# A Minibinder Interface on a Bacterial DUF86 Protein

## The starting design

The starting design is an 85-residue, four-helix minibinder that lies across a mostly helical surface of a bacterial DUF86 domain-containing protein.

Target sequence: MRRDDSYLLDILLAARQALKFMDGISREEFEEDDRLQNAVMRPLEIIGEASARLSSAFRKSHPEISWNEMIGMRNRLIHEYFRVNVSAVWDTIQDDIPILIRLVEPLVPKEDEI

Starting binder sequence: SFEDMSIEEKRDYRVAQQAKLLKALKAFRKKYGEEGVRITQALGDVPSLEEMGAEIERMYKAGELTDEMYAELIEAWQIAVAIAQ

A model of the two together, with the target as the first chain:
């Protein structure tokens, strides 16, 4: 597996994990659940790290994916914590992460393609 | 030091610091009520962490923060800076 392929897999698995944490959770429930708010930070950090480690050539060849937004997410979420807006984390996971999965999933090599 | 950490160690550190920041900000808002909410919202609205630090200093010098509020906000801001590095 090429190095970019490993990072793409990391993104996909982390994105799926973030959605799994939210399964059956309402916005109100998320906003009141400190443990869940903390739990989703790790997969979101993995997505940003792996996005930053992808080759520049790969990122340029897939401009449909908002790489800079994935990489910059940590700083944006810090500001939202001050704004009393954990809803931004919920919005990212519910609105943006499914799109990321859809766009990244076909880019991850299947086992028989290695 | 931070620079000597592996990629995984830096991730663990940042995640731990994020939890710490959330806890500190919730405690601040609980302690100071509506005023605490207003203050942290104003700080979240500035464009950068550097400007956030400057805004905390401005508020303090203008008499808008007690000594205790100032110390607690500076601590939270330092955690935020640590996450962002």
């Amino acid at each position: 597996m090429r190095r970019d392929d490993s990072y793409l897999l990391d993104i996909l698995l982390a994105a799926r994990q973030a959605l799994k944490f939210m399964d059956g959770i309402s916005r109100e429930e998320f906003e009141e659940d400190d443990r869940l708010q903390n739990a989703v930070m790790r997969p979101l950090e993995i997505i940003g790290e792996a996005s930053a480690r992808l080759s520049s050539a790969f990122r340029k060849s897939h401009p449909e994916i908002s790489w800079n937004e994935m990489i910059g997410m940590r700083n944006r979420l810090i500001h939202e914590y001050f704004r009393v807006n954990v809803s931004a984390v919920w919005d990212t996971i519910q609105d943006d992460i499914p799109i990321l999965i859809r766009l990244v999933e076909p880019l991850v090599p299947k086992e028989d393609e290695i | 030091s931070f620079e000597d950490m592996s990629i995984e160690e830096k991730r663990d550190y940042r995640v731990a610091q994020q939890a710490k920041l959330l806890k500190a900000l919730k405690a601040f808002r609980k302690k100071y009520g509506e005023e605490g909410v207003r203050i942290t919202q104003a700080l979240g609205d500035v464009p950068s962490l550097e400007e956030m630090g400057a805004e905390i200093e401005r508020m303090y010098k203008a008499g808008e923060l007690t000594d205790e509020m100032y110390a607690e906000l500076i601590e939270a801001w330092q955690i935020a800076v640590a996450i962002a590095q």

All structures and mutation effects described here come from computation, with no experimental measurement.

Binder helix 1 supplies much of the interface. Its R11, D12, R14 and K26 form salt bridges with target E49, R42, E45 and D34, respectively, while V15, Q18, L21, L22 and L25 cover a patch that includes target M41, Y81 and F82. Helix 2 and the following loop meet target H79, F82 and R83, and helix 4 reaches target R74 and I78.

Each round mutates the template, the best binder so far, and is compared with it.

## Around target Y81, F82 and V84

Round 1 places V37→R in helix 2, and computed binding goes down. The valine only grazes target V84, and the arginine finds no stable partner. Binder R11 and R14 also lose packing against target E49 and E45, which suggests an indirect effect on helix 1.

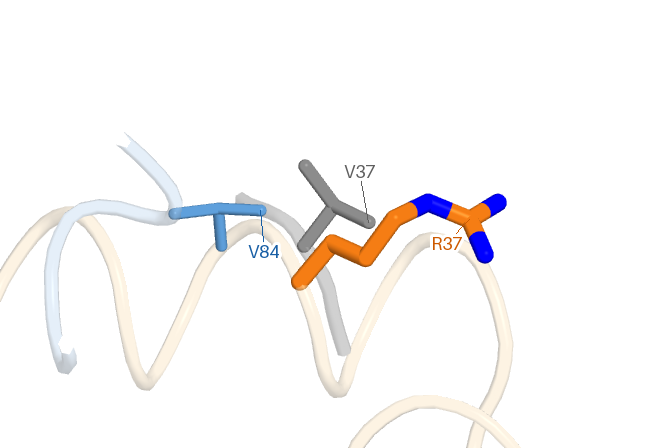
V37→R beside target V84, with the old side chain in gray, the new one in orange and the target in blue. Each close-up shows one of several predicted models, with close polar atoms joined by dashes; the text counts only contacts that most of the models share.

Round 2 tests L22→W in helix 1, and predicted affinity falls. The leucine rests on target Y81, and the tryptophan additionally reaches M41 and V86, but binder R11 loses contact with target E45. The bulky ring may gain its local contacts by shifting the helix.

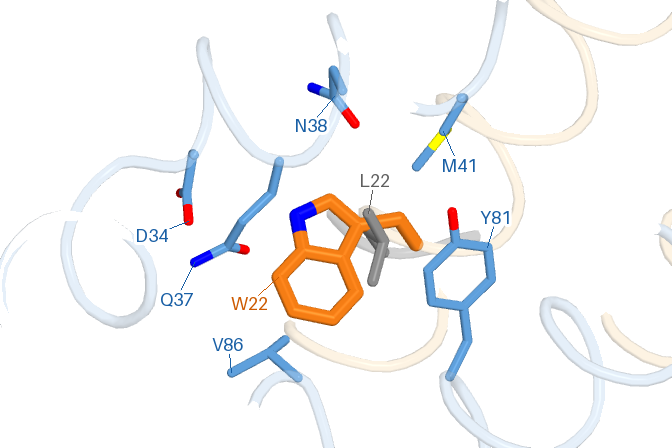
L22→W with target M41, Y81, V86 and their neighbors.

In round 3, L21→V in helix 1 brings a large predicted loss. The leucine lies against target F82, whereas the valine variant has no reliably modelled binding position. Valine is shorter and less suited to a helix, so both reach and helix stability may suffer.

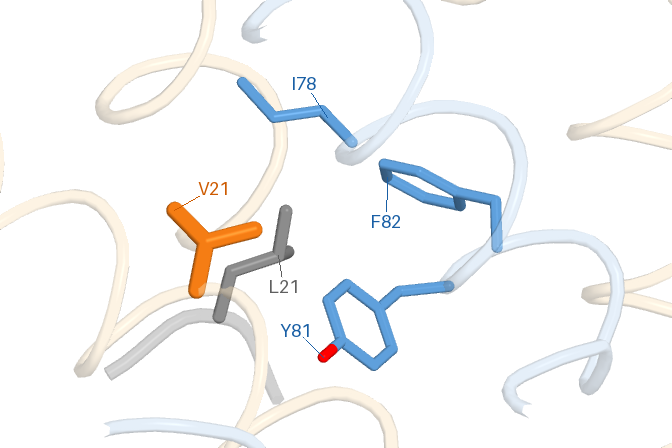
L21→V with target I78, Y81 and F82.

## The ends of the binder

Round 4 introduces A84→Q near the end of helix 4, and predicted affinity rises sharply. The alanine makes only marginal contact with target R74, N75 and I78. The glutamine settles against N75, and binder Q18 gains a hydrogen bond to target Y81. A longer polar side chain plausibly suits the amide of N75. Q84 enters the template.

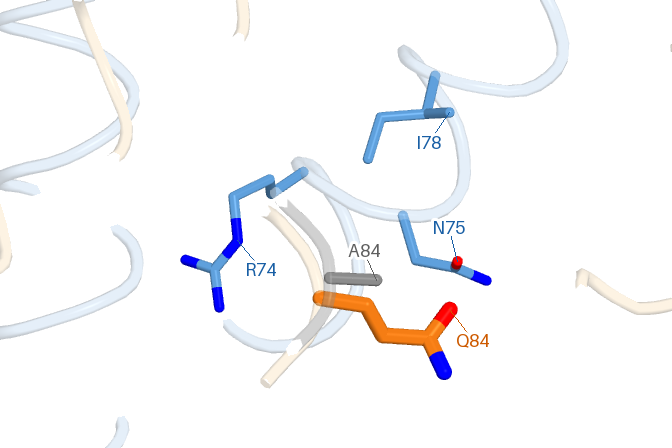
A84→Q with target R74, N75 and I78.

Round 5 puts I7→P early in helix 1, a change disfavored by the calculation. The isoleucine leans on target R53, which the proline hardly reaches. Binder E8 gains a salt bridge to target R42 and binder A19 meets target N38, but these apparently do not compensate.

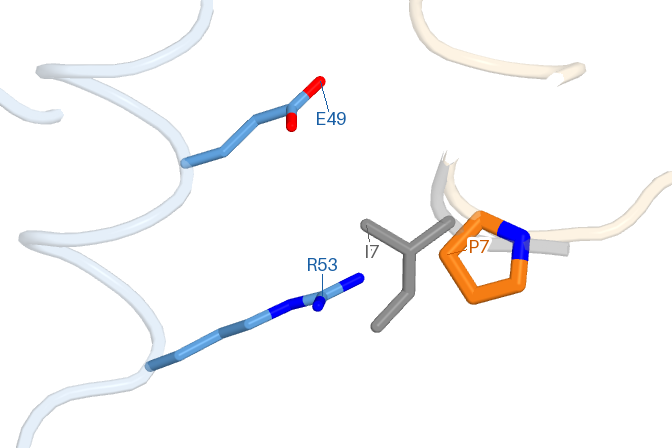
I7→P with target E49 and R53.

## Helix 2 and the following loop

With G44→T in helix 2, round 6 sends computed binding steeply down. In the template, the glycine backbone hydrogen-bonds to target R83; with threonine, the binder cannot be placed with confidence. A branched side chain may crowd this close approach or resist a backbone shape that glycine allows.

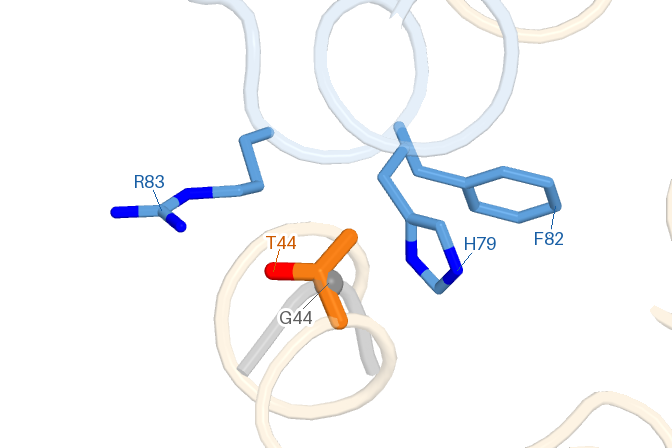
G44→T with target H79, F82 and R83.

Round 7 makes the loop mutation V46→A, and computed binding goes up. Both residues hydrogen-bond to target H79 through the backbone, so the contacts do not explain the gain. A46 is carried forward with Q84.

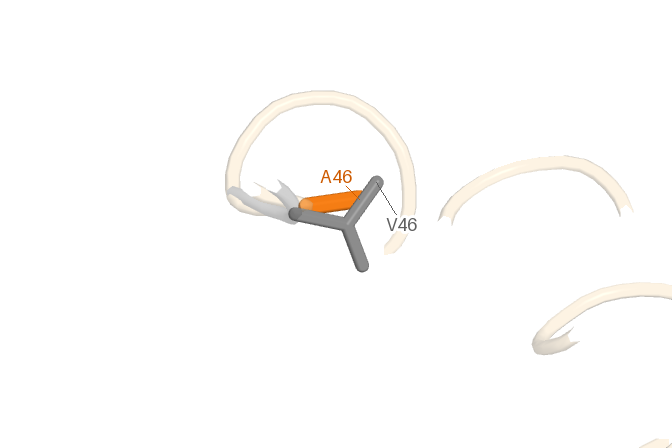
V46→A, with no target residue near enough to be drawn.

## The hydrophobic patch and its charged borders

Round 8 combines L22→F in helix 1, T40→I in helix 2 and Q84→S in helix 4, and is predicted to weaken binding greatly. In the template, L22 nestles among target M41, Y81, V84 and V86, T40 skims target F82 and R83, and Q84 hydrogen-bonds to target N75. The variant gives no dependable complex. Crowding at position 22 and lost reach at 84 are both plausible, but the effects cannot be separated.

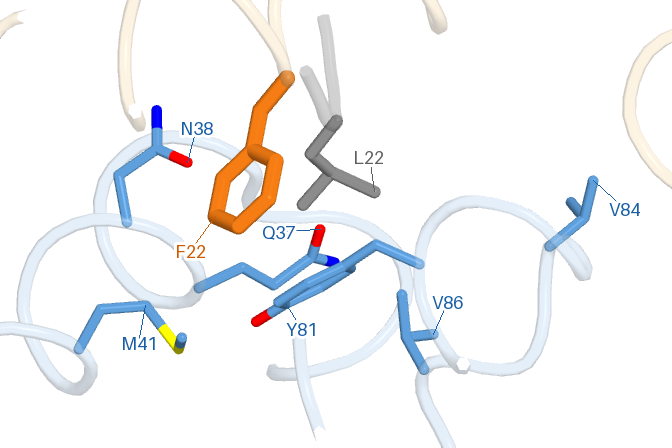
L22→F with target M41, Y81, V84, V86 and their neighbors.

Round 9 repeats I7→P on the current template, and the result is a predicted loss. Contact with target R53 again fades, although binder R11 gains packing against target E49. Seeing this on two templates suggests that the R53 contact is useful, though proline's backbone constraints could also contribute.

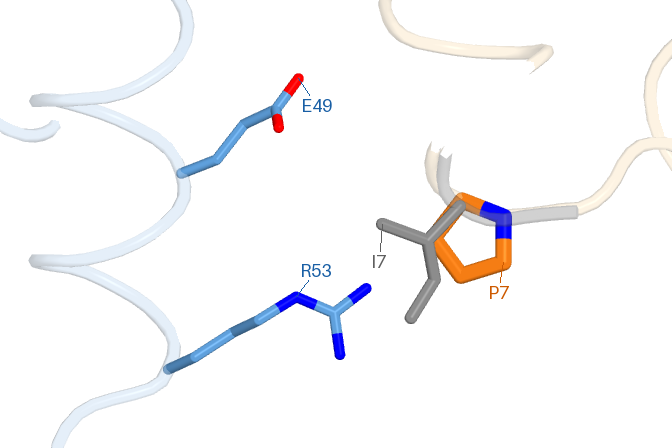
I7→P beside target E49 and R53.

In round 10, helix 2 receives D45→Q, and predicted affinity falls. The aspartate forms a salt bridge with target R83, while the neutral glutamine merely brushes it. The negative charge is probably what holds this pair together.

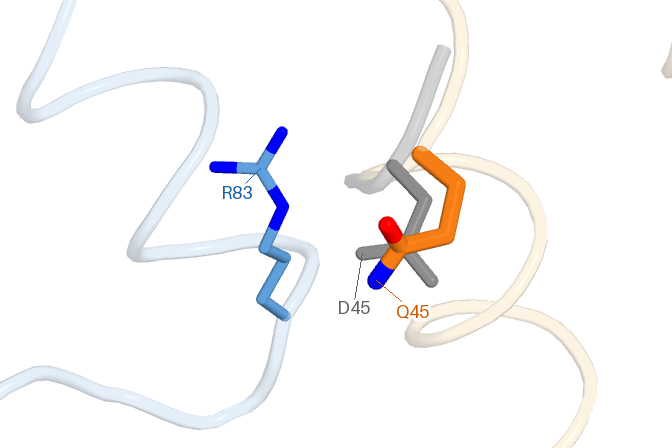
D45→Q with target R83.

Round 11 tests K26→I in helix 1, which the calculation strongly disfavors. On the target, the lysine forms a salt bridge with D34, hydrogen-bonds to Q37 and touches V84. The isoleucine keeps only a faint contact with D34, and binder Q18 and L22 lose their packing against target R74 and M41, respectively. The penalty may reflect this wider loosening as well as the local change.

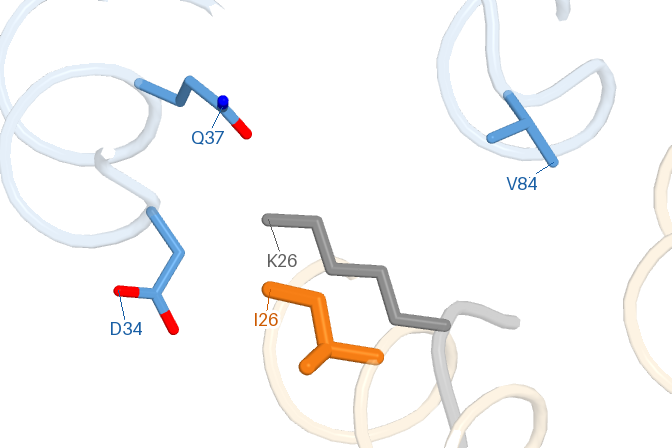
K26→I with target D34, Q37 and V84.

Round 12 brings R11→Y to helix 1, and computed binding drops sharply. The arginine lies along target I46 and pairs with target E49, whereas the tyrosine variant has no well-defined placement. A rigid, neutral ring presumably cannot replace a flexible chain ending in a positive charge.

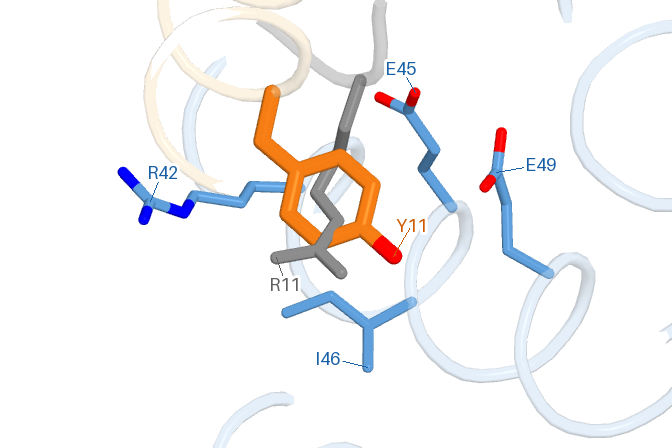
R11→Y with target R42, E45, I46 and E49.

## The face of helix 4

Round 13 tries A80→E, with a large predicted loss. The alanine sits against target F82, and the glutamate leaves the modelled complex uncertain. A likely reason is that a larger, charged group fits poorly so close to an aromatic ring.

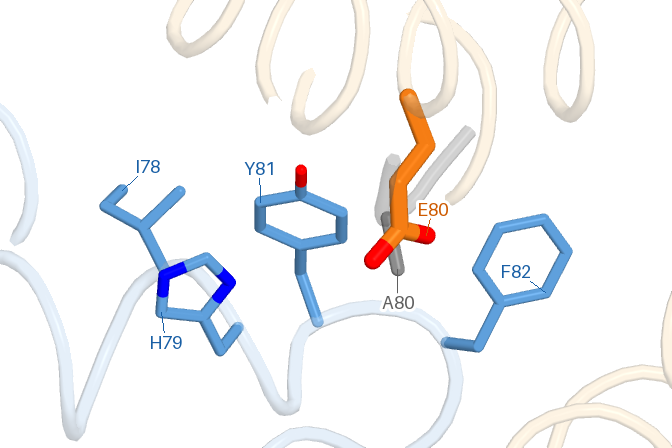
A80→E with target I78, H79, Y81 and F82.

In round 14, Q84→F makes predicted affinity fall steeply. The glutamine both touches and hydrogen-bonds to target N75; with phenylalanine, no reliable binding arrangement emerges. Taken with round 4, this suggests that the position rewards a polar group with reach more than bulk alone.

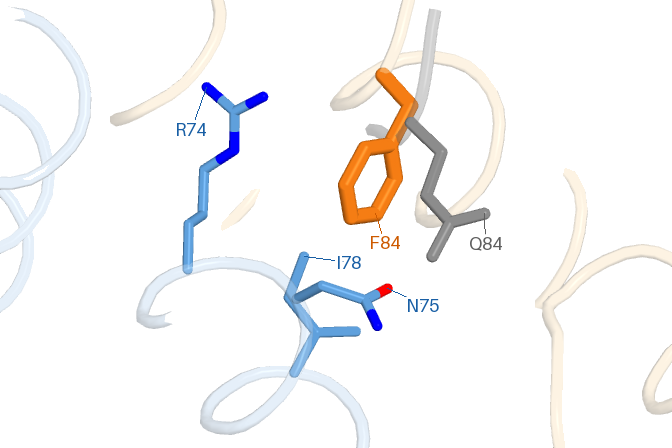
Q84→F with target R74, N75 and I78.

## Helix 1 and its neighbors

Round 15 joins I7→E and L25→A in helix 1 with G53→L in helix 3, and is predicted to strengthen binding. E7 turns a packing contact with target R53 into a salt bridge, and A25 keeps the leucine's contact with target F82. Binder position 53 has no lasting target contact before or after, while binder Q84 gains packing against target I78. The new charge pair is an appealing explanation, but no mutation is tested alone. All three enter the template.

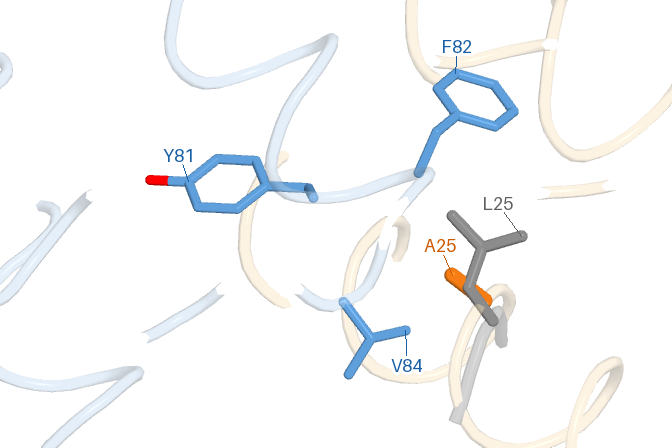
L25→A with target Y81, F82 and V84.

Round 16 applies L21→G, and computed binding goes far down. The leucine now contacts target I78, Y81 and F82, and without its side chain the binder has no trustworthy docked position. As with valine, the likely costs are an underfilled hydrophobic site and a less stable helix.

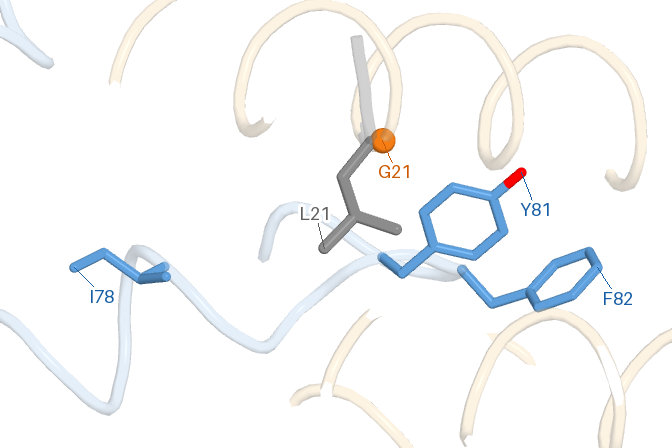
L21→G with target I78, Y81 and F82.

Round 17 combines D12→E, Q18→D and L22→M in helix 1, a set heavily disfavored by the calculation. In the template, D12 pairs with target R42, Q18 rests on target M41 and hydrogen-bonds to target E45 and Y81, and L22 fills the adjacent nonpolar site. The variant cannot be docked convincingly. An aspartate at 18 might repel target E45, though any of the three could be responsible.

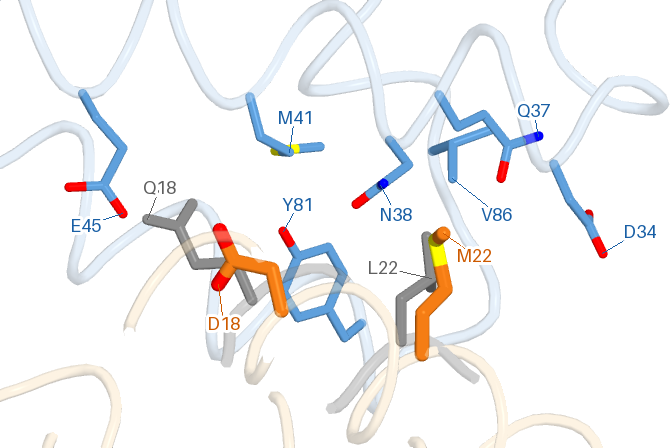
L22→M and Q18→D with target M41, E45, Y81, V86 and their neighbors.

Round 18 tests K26→V, and predicted affinity is essentially unchanged. The valine keeps contact with target V84 but gives up the bonds to target D34 and Q37. Those bonds therefore appear dispensable here, and their loss alone is unlikely to explain round 11. The templates differ, and the contacts do not settle why isoleucine fares so much worse. The template retains K26.

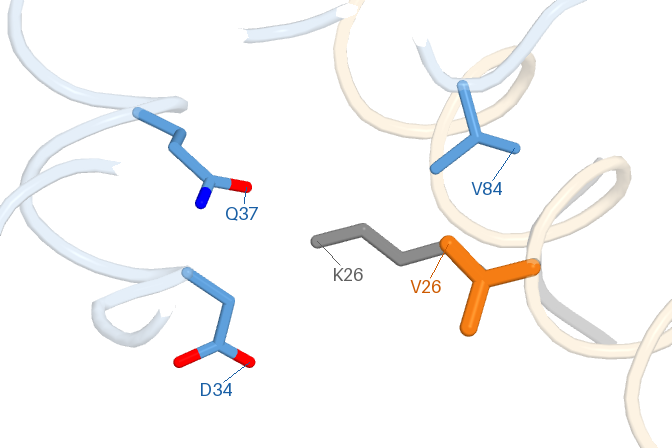
K26→V with target D34, Q37 and V84.

Round 19 combines R14→H and L21→F in helix 1 with D45→E in helix 2, for a large predicted loss. R14 lies against target E45, near the like charge of target R74; the histidine hydrogen-bonds to the first and touches the second. F21 retains target I78, Y81 and F82, and the new glutamate keeps the salt bridge to target R83. Elsewhere, binder R11 gains packing against target R42, but binder Q18 loses its hydrogen bond to target Y81, and binder A76 and A80 part from target F82. The larger ring at 21 may displace these neighbors, although its effect is not isolated.

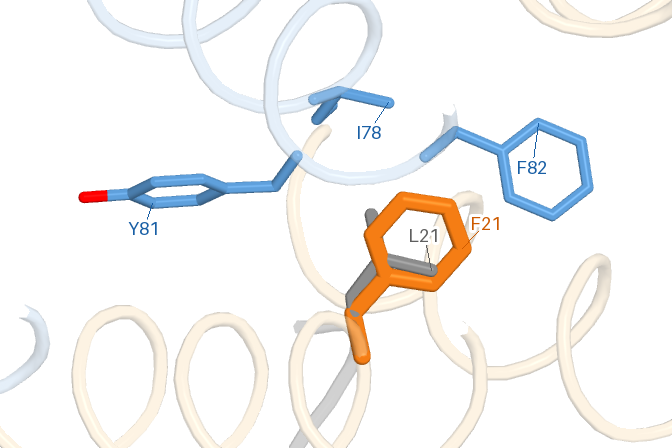
L21→F with target I78, Y81 and F82.

## The final interface

The best design is the template from round 15, carrying I7→E, L25→A, V46→A, G53→L and A84→Q. It shows a large predicted gain over the start, and its interface is modelled with confidence.

Final binder sequence: SFEDMSEEEKRDYRVAQQAKLLKAAKAFRKKYGEEGVRITQALGDAPSLEEMLAEIERMYKAGELTDEMYAELIEAWQIAVAIQQ

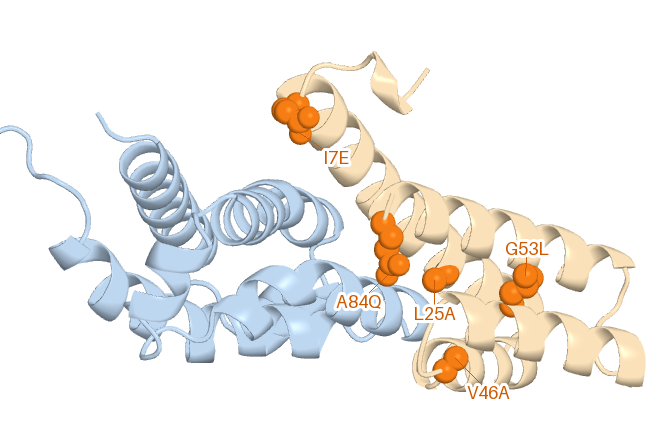
The final complex, with the target in pale blue, the binder in pale orange and the side chains that differ from the start as orange spheres.

## What the target favors

The predictions favor a closely fitted nonpolar surface over target M41, I78, Y81 and F82. On the binder, this means leucine at 21 and 22 and a small residue at 80, with alanine sufficient at 25 in the final combination. Shortening L21, placing tryptophan at 22 or introducing glutamate at 80 is disfavored.

Around that center, the predictions favor complementary polar groups: binder R11 opposite target E49, D45 opposite target R83, and glutamine at 84 reaching target N75, the clearest single gain. The best design also pairs binder E7 and D12 with target R53 and R42, and Q18 with target E45 and Y81, although their separate contributions are untested. Near target H79 and R83, where the binder bonds through its backbone, glycine at 44 and alanine at 46 are preferred. Binder position 26 accepts lysine or valine. The predictions argue against isoleucine there, proline at 7, arginine at 37, threonine at 44, and the aromatic replacements tried at 11 and 84.